# Nanobody changes at a tryptophan-bearing surface of cyclomaltodextrin glucanotransferase

The starting design was a 113-residue nanobody that sat with all three binding loops (CDRs) against cyclomaltodextrin glucanotransferase from Bacillota. All structures, and all effects on binding, were computed rather than measured.

Target sequence: MVTFGRTQVATRFFVNNAYTNYGQSLYIVGNIAELGNWNPDKAVGCFFNNTASIANYPTWFYDISLPAGTRIEYKYIKKDAAGNVVWESGSNHVYTTVTNGTGTVVDTW

Starting nanobody: DVQLVESGGGLVQPGGSLRLSCAASESYFRNAPIAWYRQGPGEQRELVAVIAGPDYTQYADSVKGRFTISRDNAKNMVYLLMSNLRPEDTAVYYCNRLNEEPWGQGTQVTVSS

Backbone model:
């Protein structure tokens, strides 16, 4: 898919209560190319959980450049080095990116 | 007002094969992770297979190598091809977007001699 003229905006995602086993990391995957078109092998991450002024385990964060004014659907996943995937429970998260500036999203695993 | 219709179940002998189908209204399955589940007698519903993105699949260990999940986005259909069926595969099979509700009526698969 080719998208012309689409403005990108920074979005900071926070995920609370995301407990992982040793070797697992947190990623986001969703319904647009910038979120991997639902393919866990193209999921975005690995989220950070050790940034004292921003987020500490079990809170994770990641900054992603996304198309402006765009409705997205997504889930978080946990992945280990072997590629094993644990999908977040429940319905997909839904968010519409801001039209300018920066966005912040706060979710809970 | 999503309508989920599972079909293709039936009675089959051990070692047999069945192909289950799952239809949903219009674009419900398009661009979403889709899963098959099953619920045996007196059991909780368990995840059997996931299809996500163009080429990503994931299976429960109990069915790996015997079941294949696939989808046809143009027809808004998802399939589960079941091979080498065993009596313990007897269950009502359900499809949906991964971890979402509501559930359809399911399709009964019975594996017995």
């Amino acid at each position: 898919m080719v998208t012309f003229g689409r403005t990108q905006v920074a979005t900071r995602f926070f995920v609370n209560n995301a407990y992982t086993n040793y070797g697992q990391s947190l990623y986001i995957v969703g319904n647009i190319a910038e979120l991997g078109n639902w393919n866990p092998d193209k999921a975005v991450g690995c989220f950070f959980n050790n940034t004292a002024s921003i987020a500490n385990y079990p809170t994770w964060f990641y900054d992603i450049s996304l198309p402006a004014g765009t409705r997205i659907e997504y889930k978080y996943i946990k992945k280990d080095a072997a590629g094993n995937v644990v999908w977040e429970s429940g319905s997909n998260h839904v968010y519409t990116t801001v039209t300018n500036g920066t966005g912040t999203v706060v979710d809970t695993w | 007002d999503v309508q989920l219709v599972e079909s293709g179940g039936g009675l089959v002998q051990p070692g047999g094969s069945l192909r289950l189908s799952c239809a949903a209204s219009e674009s419900y399955f398009r661009n979403a992770p889709i899963a098959w589940y099953r619920q045996g007698p007196g059991e909780q519903r368990e995840l059997v297979a996931v299809i996500a993105g163009p080429d990503y699949t994931q299976y429960a260990d109990s069915v790996k190598g015997r079941f294949t999940i696939s989808r046809d986005n143009a027809k808004n259909m998802v399939y589960l091809l079941m091979s080498n069926l065993r009596p313990e595969d007897t269950a009502v099979y359900y499809c949906n977007r991964l971890n979402e509700e509501p559930w359809g009526q399911g399709t009964q698969v019975t594996v017995s001699s």

Numbering ran sequentially along each chain, without an antibody scheme. In CDR1, Pro33 rested against target Trp38 and Trp87, and Asn31 made a backbone hydrogen bond to Trp38. In CDR2, Ala52 met target Trp87, Tyr56 lay against target Pro40 and Val85, and Gln58 hydrogen-bonded to Trp87 and the Val85 backbone. In CDR3, Arg97 formed a salt bridge with target Glu73, Leu98 touched Trp87, and Asn99 and Glu100 followed the target loop from Glu88 to Asn92.

Each mutant was built from and compared with the baseline, the best design up to that point.

## Around target Trp38 and Trp87

Together, Asn31Arg, Pro54Phe and Arg97Glu were predicted to weaken binding. The mutant could not be placed reliably, so its contacts were unknown. Reversing the charge at position 97 may have turned attraction to target Glu73 into repulsion, but the larger side chains at 31 and 54 could also have contributed.

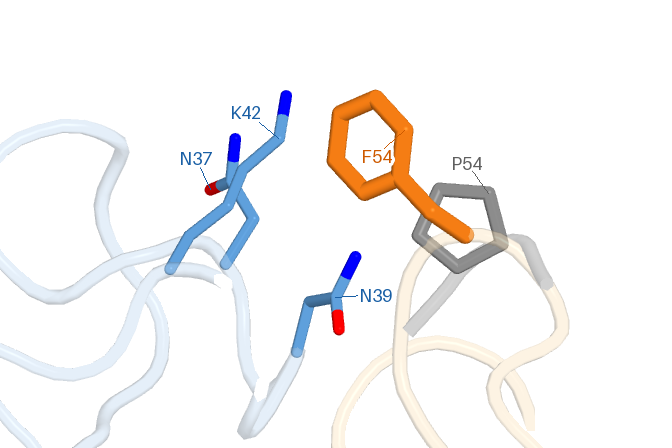
Pro54Phe beside target Asn37, Asn39 and Lys42, with the old side chain gray, the new one orange and target residues blue. Each close-up shows one of several predicted models, with close polar atoms joined by dashes; the text follows the consensus of the predictions, so the two can differ.

The sequence containing Ile34Trp bound about as tightly as the baseline in the prediction. Neither side chain made steady contact with the target, which probably explained the tolerance, although binder Tyr56 lost its contact with target Val85. The change was not kept.

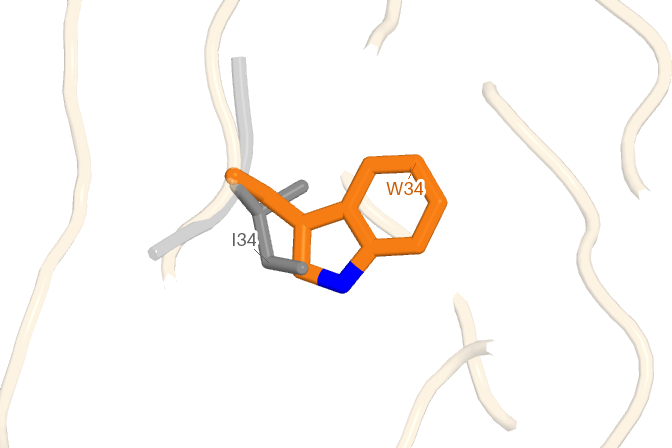
Ile34Trp, with no target residue near enough to draw.

Swapped into the baseline, Pro33Arg severely impaired predicted binding. The compact proline ring had lain against target Trp38 and Trp87, and no dependable arrangement emerged with arginine. A long, charged side chain probably fitted poorly there, and losing proline may also have loosened CDR1.

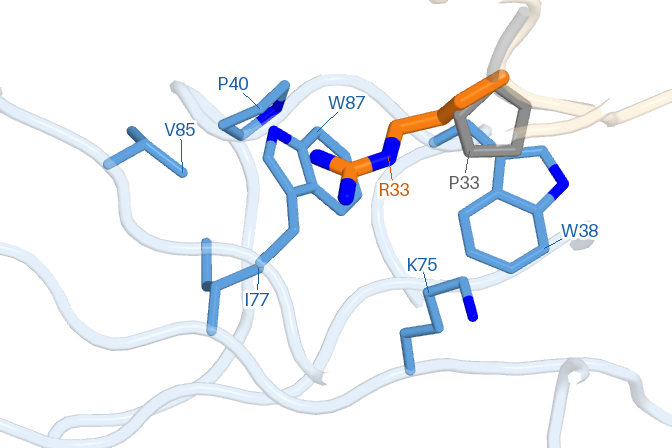
Pro33Arg overlaid on the earlier pose, near target Trp38, Lys75 and Trp87.

The computed outcome for Leu98Gln was a large loss. Leucine had offered a nonpolar surface to target Trp87, whereas the mutant had no well-defined position on the target. Since glutamine is similar in size, the cost of burying its polar amide was a likely cause.

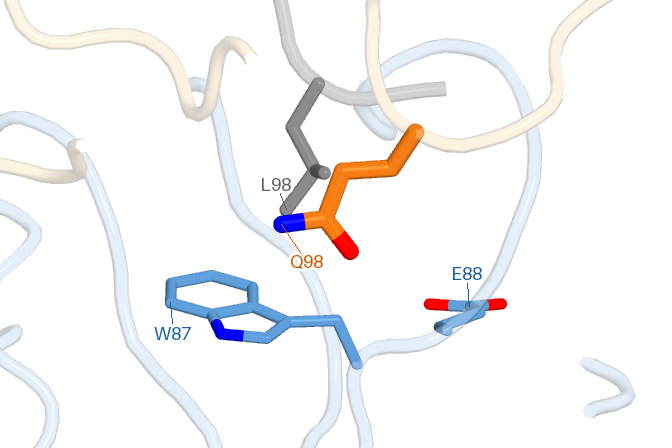
Leu98Gln beside target Trp87 and Glu88.

Set against the baseline, the Ala52Leu mutant was far inferior in modelled binding. Alanine had already reached target Trp87 with only a methyl group for a side chain. Leucine may have overfilled that space, although the complex was too uncertain to show a clash.

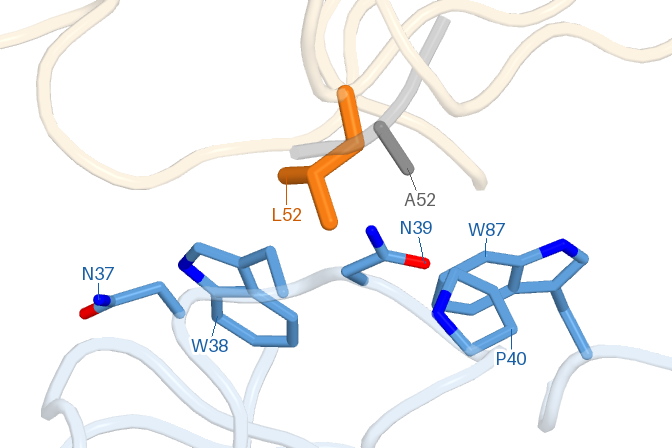
Ala52Leu overlaid on the earlier pose, near target Trp38, Pro40 and Trp87.

Leu98Pro was expected to leave binding about unchanged. Proline preserved the contact with target Trp87, which, given the glutamine result, suggested that nonpolar character mattered more than exact shape. Binder Asp55 gained a hydrogen bond to target Asn39, while Asn31 lost its bond to target Trp38, and Tyr56 and Gln58 lost their contacts with target Val85. The starting design remained the baseline.

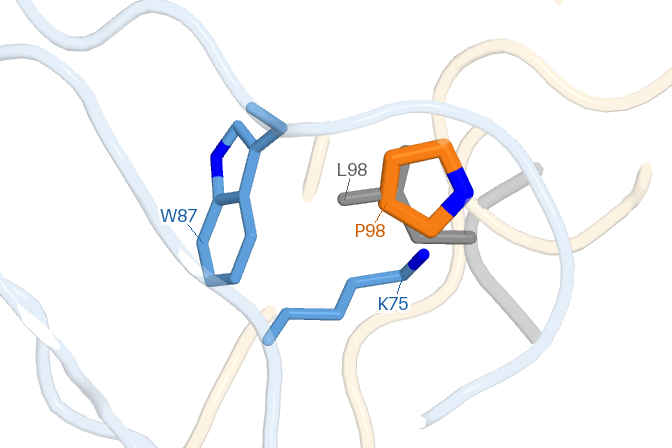
Leu98Pro beside target Lys75 and Trp87.

## Target Asn92 and the loop from Asn37 to Lys42

The sequence containing Ala32Asn was predicted to bind more tightly. Alanine had only grazed target Trp38, whereas asparagine, whose amide can both donate and accept hydrogen bonds, bonded to target Asn92. Binder Asn99 also traded its packing against target Gly90 for a bond between their backbones. These gains apparently outweighed the loss of the Arg97 salt bridge to target Glu73 and the Tyr56 contact with target Val85. This mutant became the baseline.

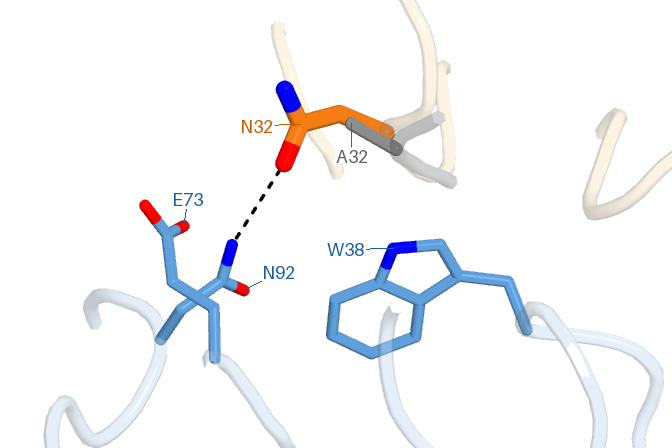
Ala32Asn beside target Trp38, Glu73 and Asn92.

Introduced into that baseline, Tyr56Val sharply reduced computed binding. Tyrosine had been lying against target Pro40 and Asp41, and the mutant yielded no trustworthy complex. Aromatic rings stack well on proline, and the short, branched valine probably could not cover the same surface.

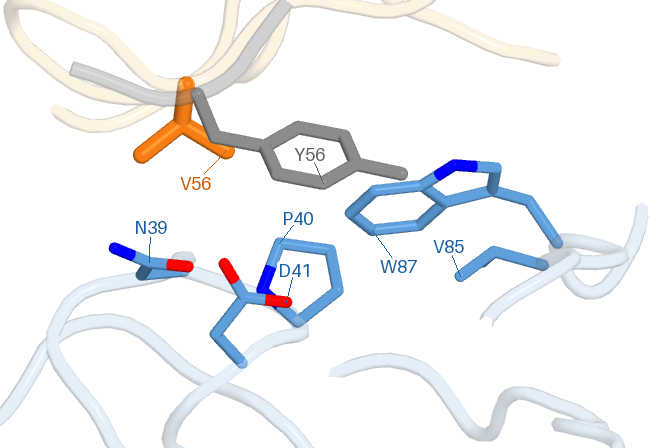
Tyr56Val overlaid on the earlier pose, near target Pro40, Asp41 and Val85.

The predicted outcome for Pro54Glu was a large gain. Proline had merely brushed target Asn37. Glutamate lay along target Asn39 and Lys42, hydrogen-bonding to the first and forming a salt bridge with the second. The gain probably came from giving a nearly idle position the reach and negative charge to engage this polar loop. The change was carried forward with Ala32Asn.

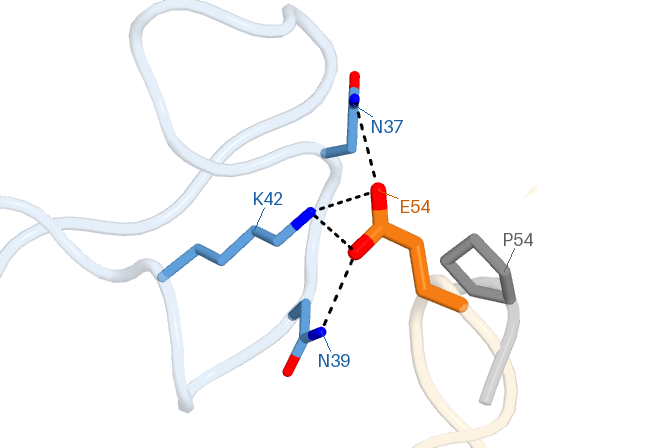
Pro54Glu beside target Asn37, Asn39 and Lys42.

## Across the three binding loops

Compared with this baseline, the mutant combining Asn32Glu, Leu98Tyr and Asn99His was far inferior in predicted binding. Glu32 kept the bond to target Asn92 and touched Trp38, but brought a like charge close to target Glu73. Tyr98 and His99 both met target Trp87, while hydrogen bonds from position 99 to the target Glu88 backbone and from binder Gln58 to Trp87 disappeared. Repulsion and crowding may have outweighed new contacts with target Trp38, Asn39 and Pro40, but no single change could be blamed.

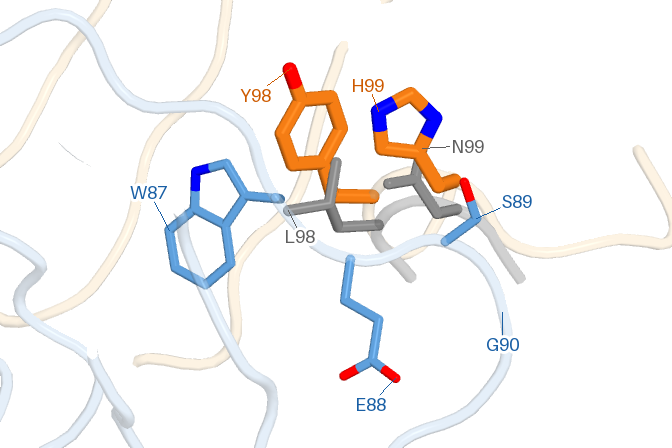
Asn99His and Leu98Tyr beside target Trp87, Glu88, Ser89 and Gly90.

Pro33Leu, Gln58Ile and Asn99Gly together were expected to weaken binding greatly. No reliable complex was obtained. The changes replaced the proline against both target tryptophans, the glutamine bonded to target Val85 and Trp87, and the asparagine along target Glu88 to Gly90, and their effects could not be separated.

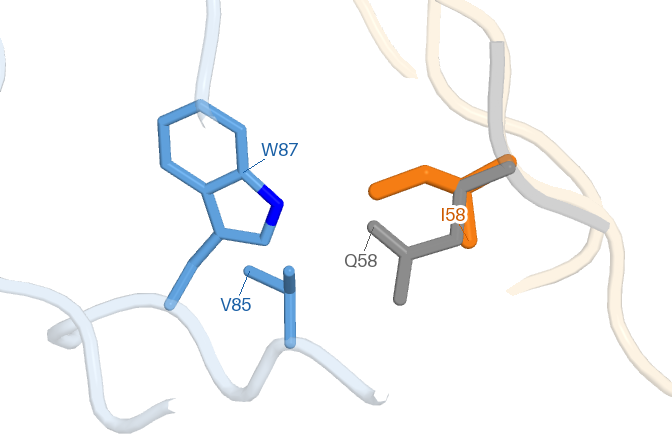
Gln58Ile overlaid on the earlier pose, near target Val85 and Trp87.

The sequence containing Asn31Leu, Asn32Trp and Pro33Met bound far more loosely in the prediction, and its placement was uncertain. Binder Asn31 had only skimmed target Trp38 in this baseline. Losing the Asn32 bond to target Asn92 or the fit of Pro33 against the tryptophans therefore seemed likelier causes, though neither was isolated.

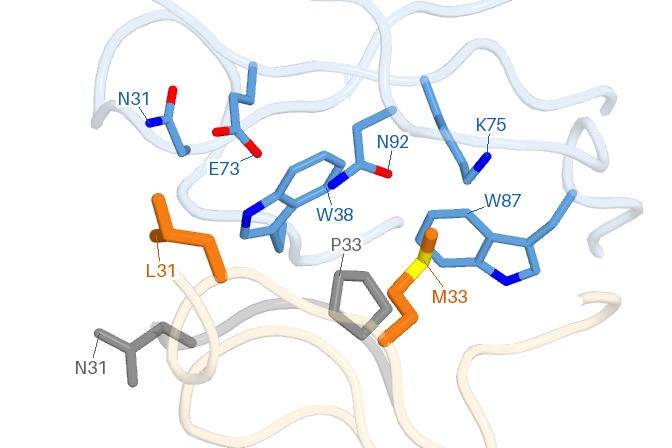
Binder changes Pro33Met and Asn31Leu near target Trp38, Trp87, Asn92 and the target's own Asn31.

Placed in the baseline, Tyr56Pro severely impaired modelled binding. Like valine, proline removed the aromatic ring that had covered target Pro40 and Asp41 and left no convincing arrangement. Both results pointed to a need for a broad side chain, and proline may also have strained CDR2.

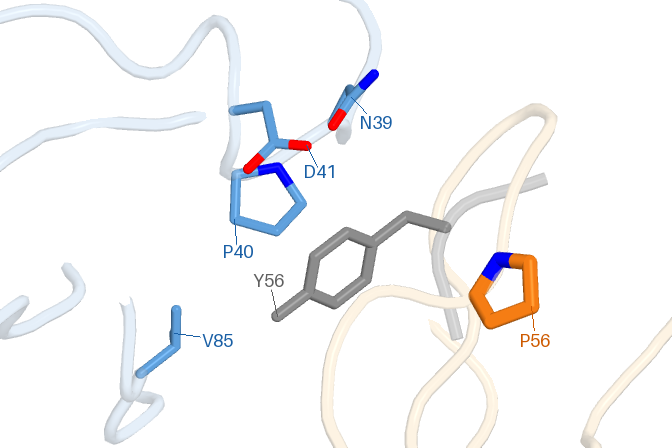
Tyr56Pro beside target Asn39, Pro40, Asp41 and Val85.

## The flank of CDR1 and the target loops at Lys42 and Gly90

The computed outcome for Tyr28Phe was essentially neutral. Position 28 made no steady target contact with or without its hydroxyl. Elsewhere, binder Val50 met target Trp87, and Leu98 gained contact with target Lys75 and a backbone bond to Gly90, while binder Asn99 lost its bond to target Glu88. These shifts brought no clear advantage, and the baseline stood.

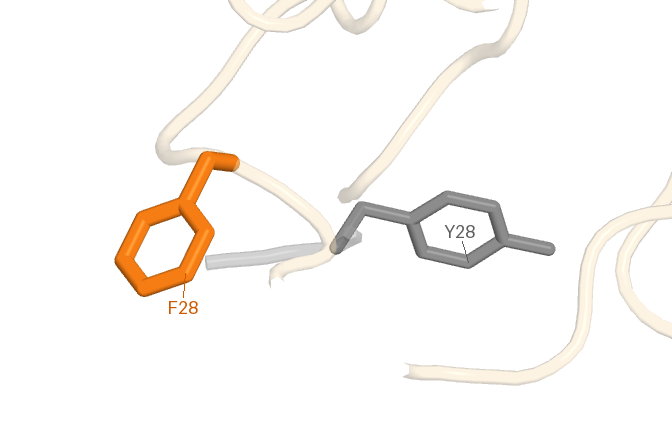
Tyr28Phe, with the old binder overlaid on the new pose and no target residue near enough to draw.

Set against the baseline, the Glu54Asp mutant was inferior in predicted binding. Aspartate kept the negative charge but lost the hydrogen bond to target Asn39, the salt bridge to Lys42 and the packing against both. Being one methylene shorter, it probably could not reach them.

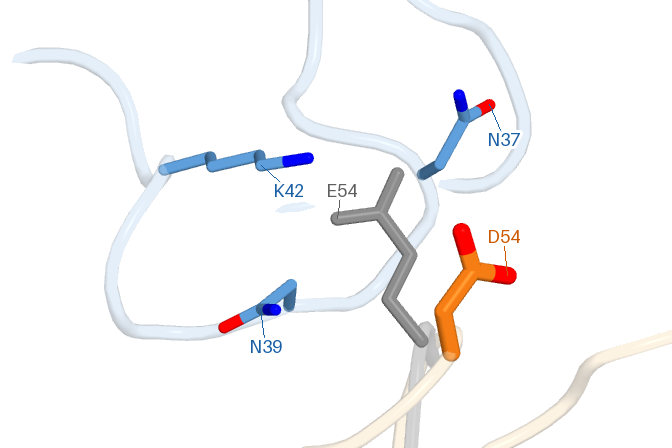
Glu54Asp beside target Asn37, Asn39 and Lys42.

Glu54Tyr was predicted to weaken binding. Tyrosine offered length without charge and held neither target Asn39 nor Lys42, and a new contact between binder Val50 and target Trp87 did not compensate. The position appeared to need both reach and charge, and Glu54 stayed.

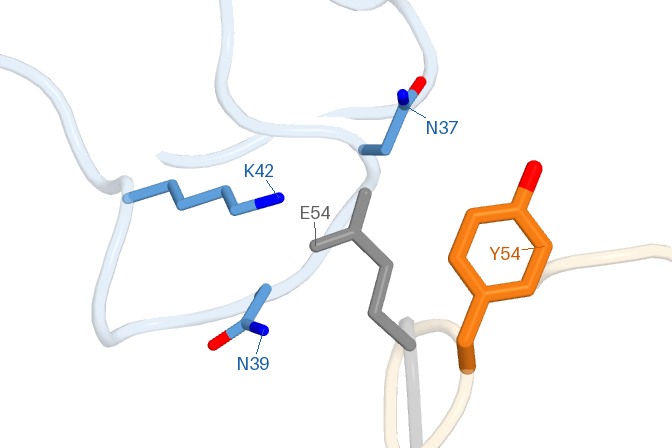
Glu54Tyr beside target Asn37, Asn39 and Lys42.

The sequence containing Tyr28Phe, Arg30Gly and Asn99Gly was computed to bind more tightly, and became the baseline. Positions 28 and 30 had no steady target contact before or after. Gly99 gave up the bonds to target Glu88 and Gly90 and only grazed that loop. However, binder Leu98 gained a backbone bond to target Ser89 and contact with Lys75, and binder Val50 met target Trp87. Glycine's flexibility may have let CDR3 settle differently. Tyr28Phe alone had been neutral, but neither glycine change was tested alone, so the source of the gain remained unresolved.

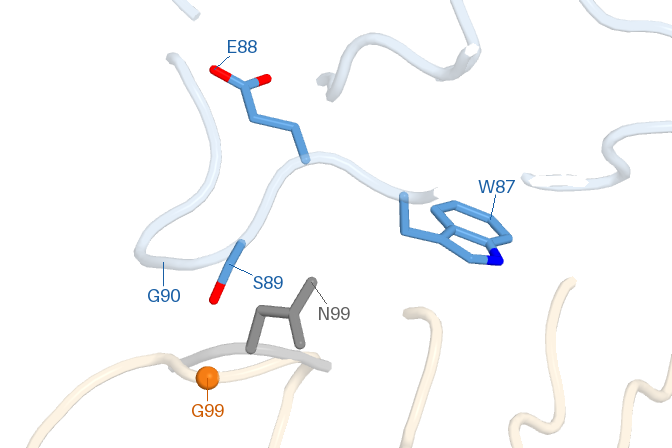
Asn99Gly beside target Trp87, Glu88, Ser89 and Gly90.

## The resulting interface

The best design carried Tyr28Phe, Arg30Gly, Ala32Asn, Pro54Glu and Asn99Gly. It was predicted to bind far better than the starting design, with a confidently modelled interface.

Final nanobody: DVQLVESGGGLVQPGGSLRLSCAASESFFGNNPIAWYRQGPGEQRELVAVIAGEDYTQYADSVKGRFTISRDNAKNMVYLLMSNLRPEDTAVYYCNRLGEEPWGQGTQVTVSS

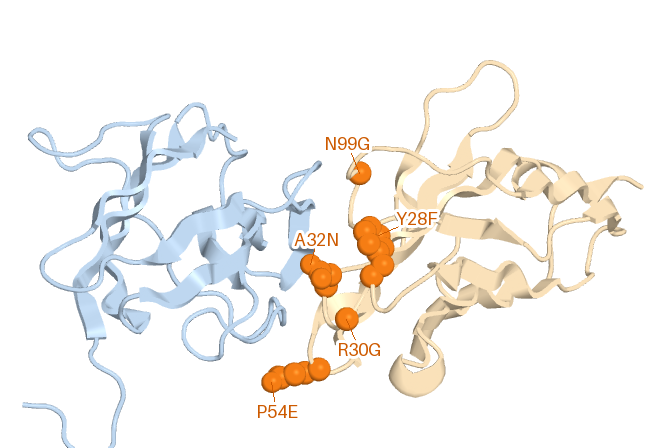
The whole final complex, with the target pale blue, the binder pale orange and side chains that differ from the start as orange spheres.

The predictions favored closely fitting nonpolar residues around the target tryptophans: proline at binder position 33, alanine at 52, and leucine or proline at 98, joined by Val50. Beside this core, they favored tyrosine at 56 against target Pro40, a neutral amide at 32 for target Asn92, and the long acidic side chain of glutamate at 54 for target Asn39 and Lys42. Binder Gln58 and the backbones of Gly53 and Leu98 supplied further hydrogen bonds.

They disfavored arginine at 33, added bulk at 52, a polar amide at 98, small replacements at 56, and a shorter acid or an uncharged ring at 54. Negative charge near target Glu73 also looked worth avoiding, although that evidence came only from combined changes.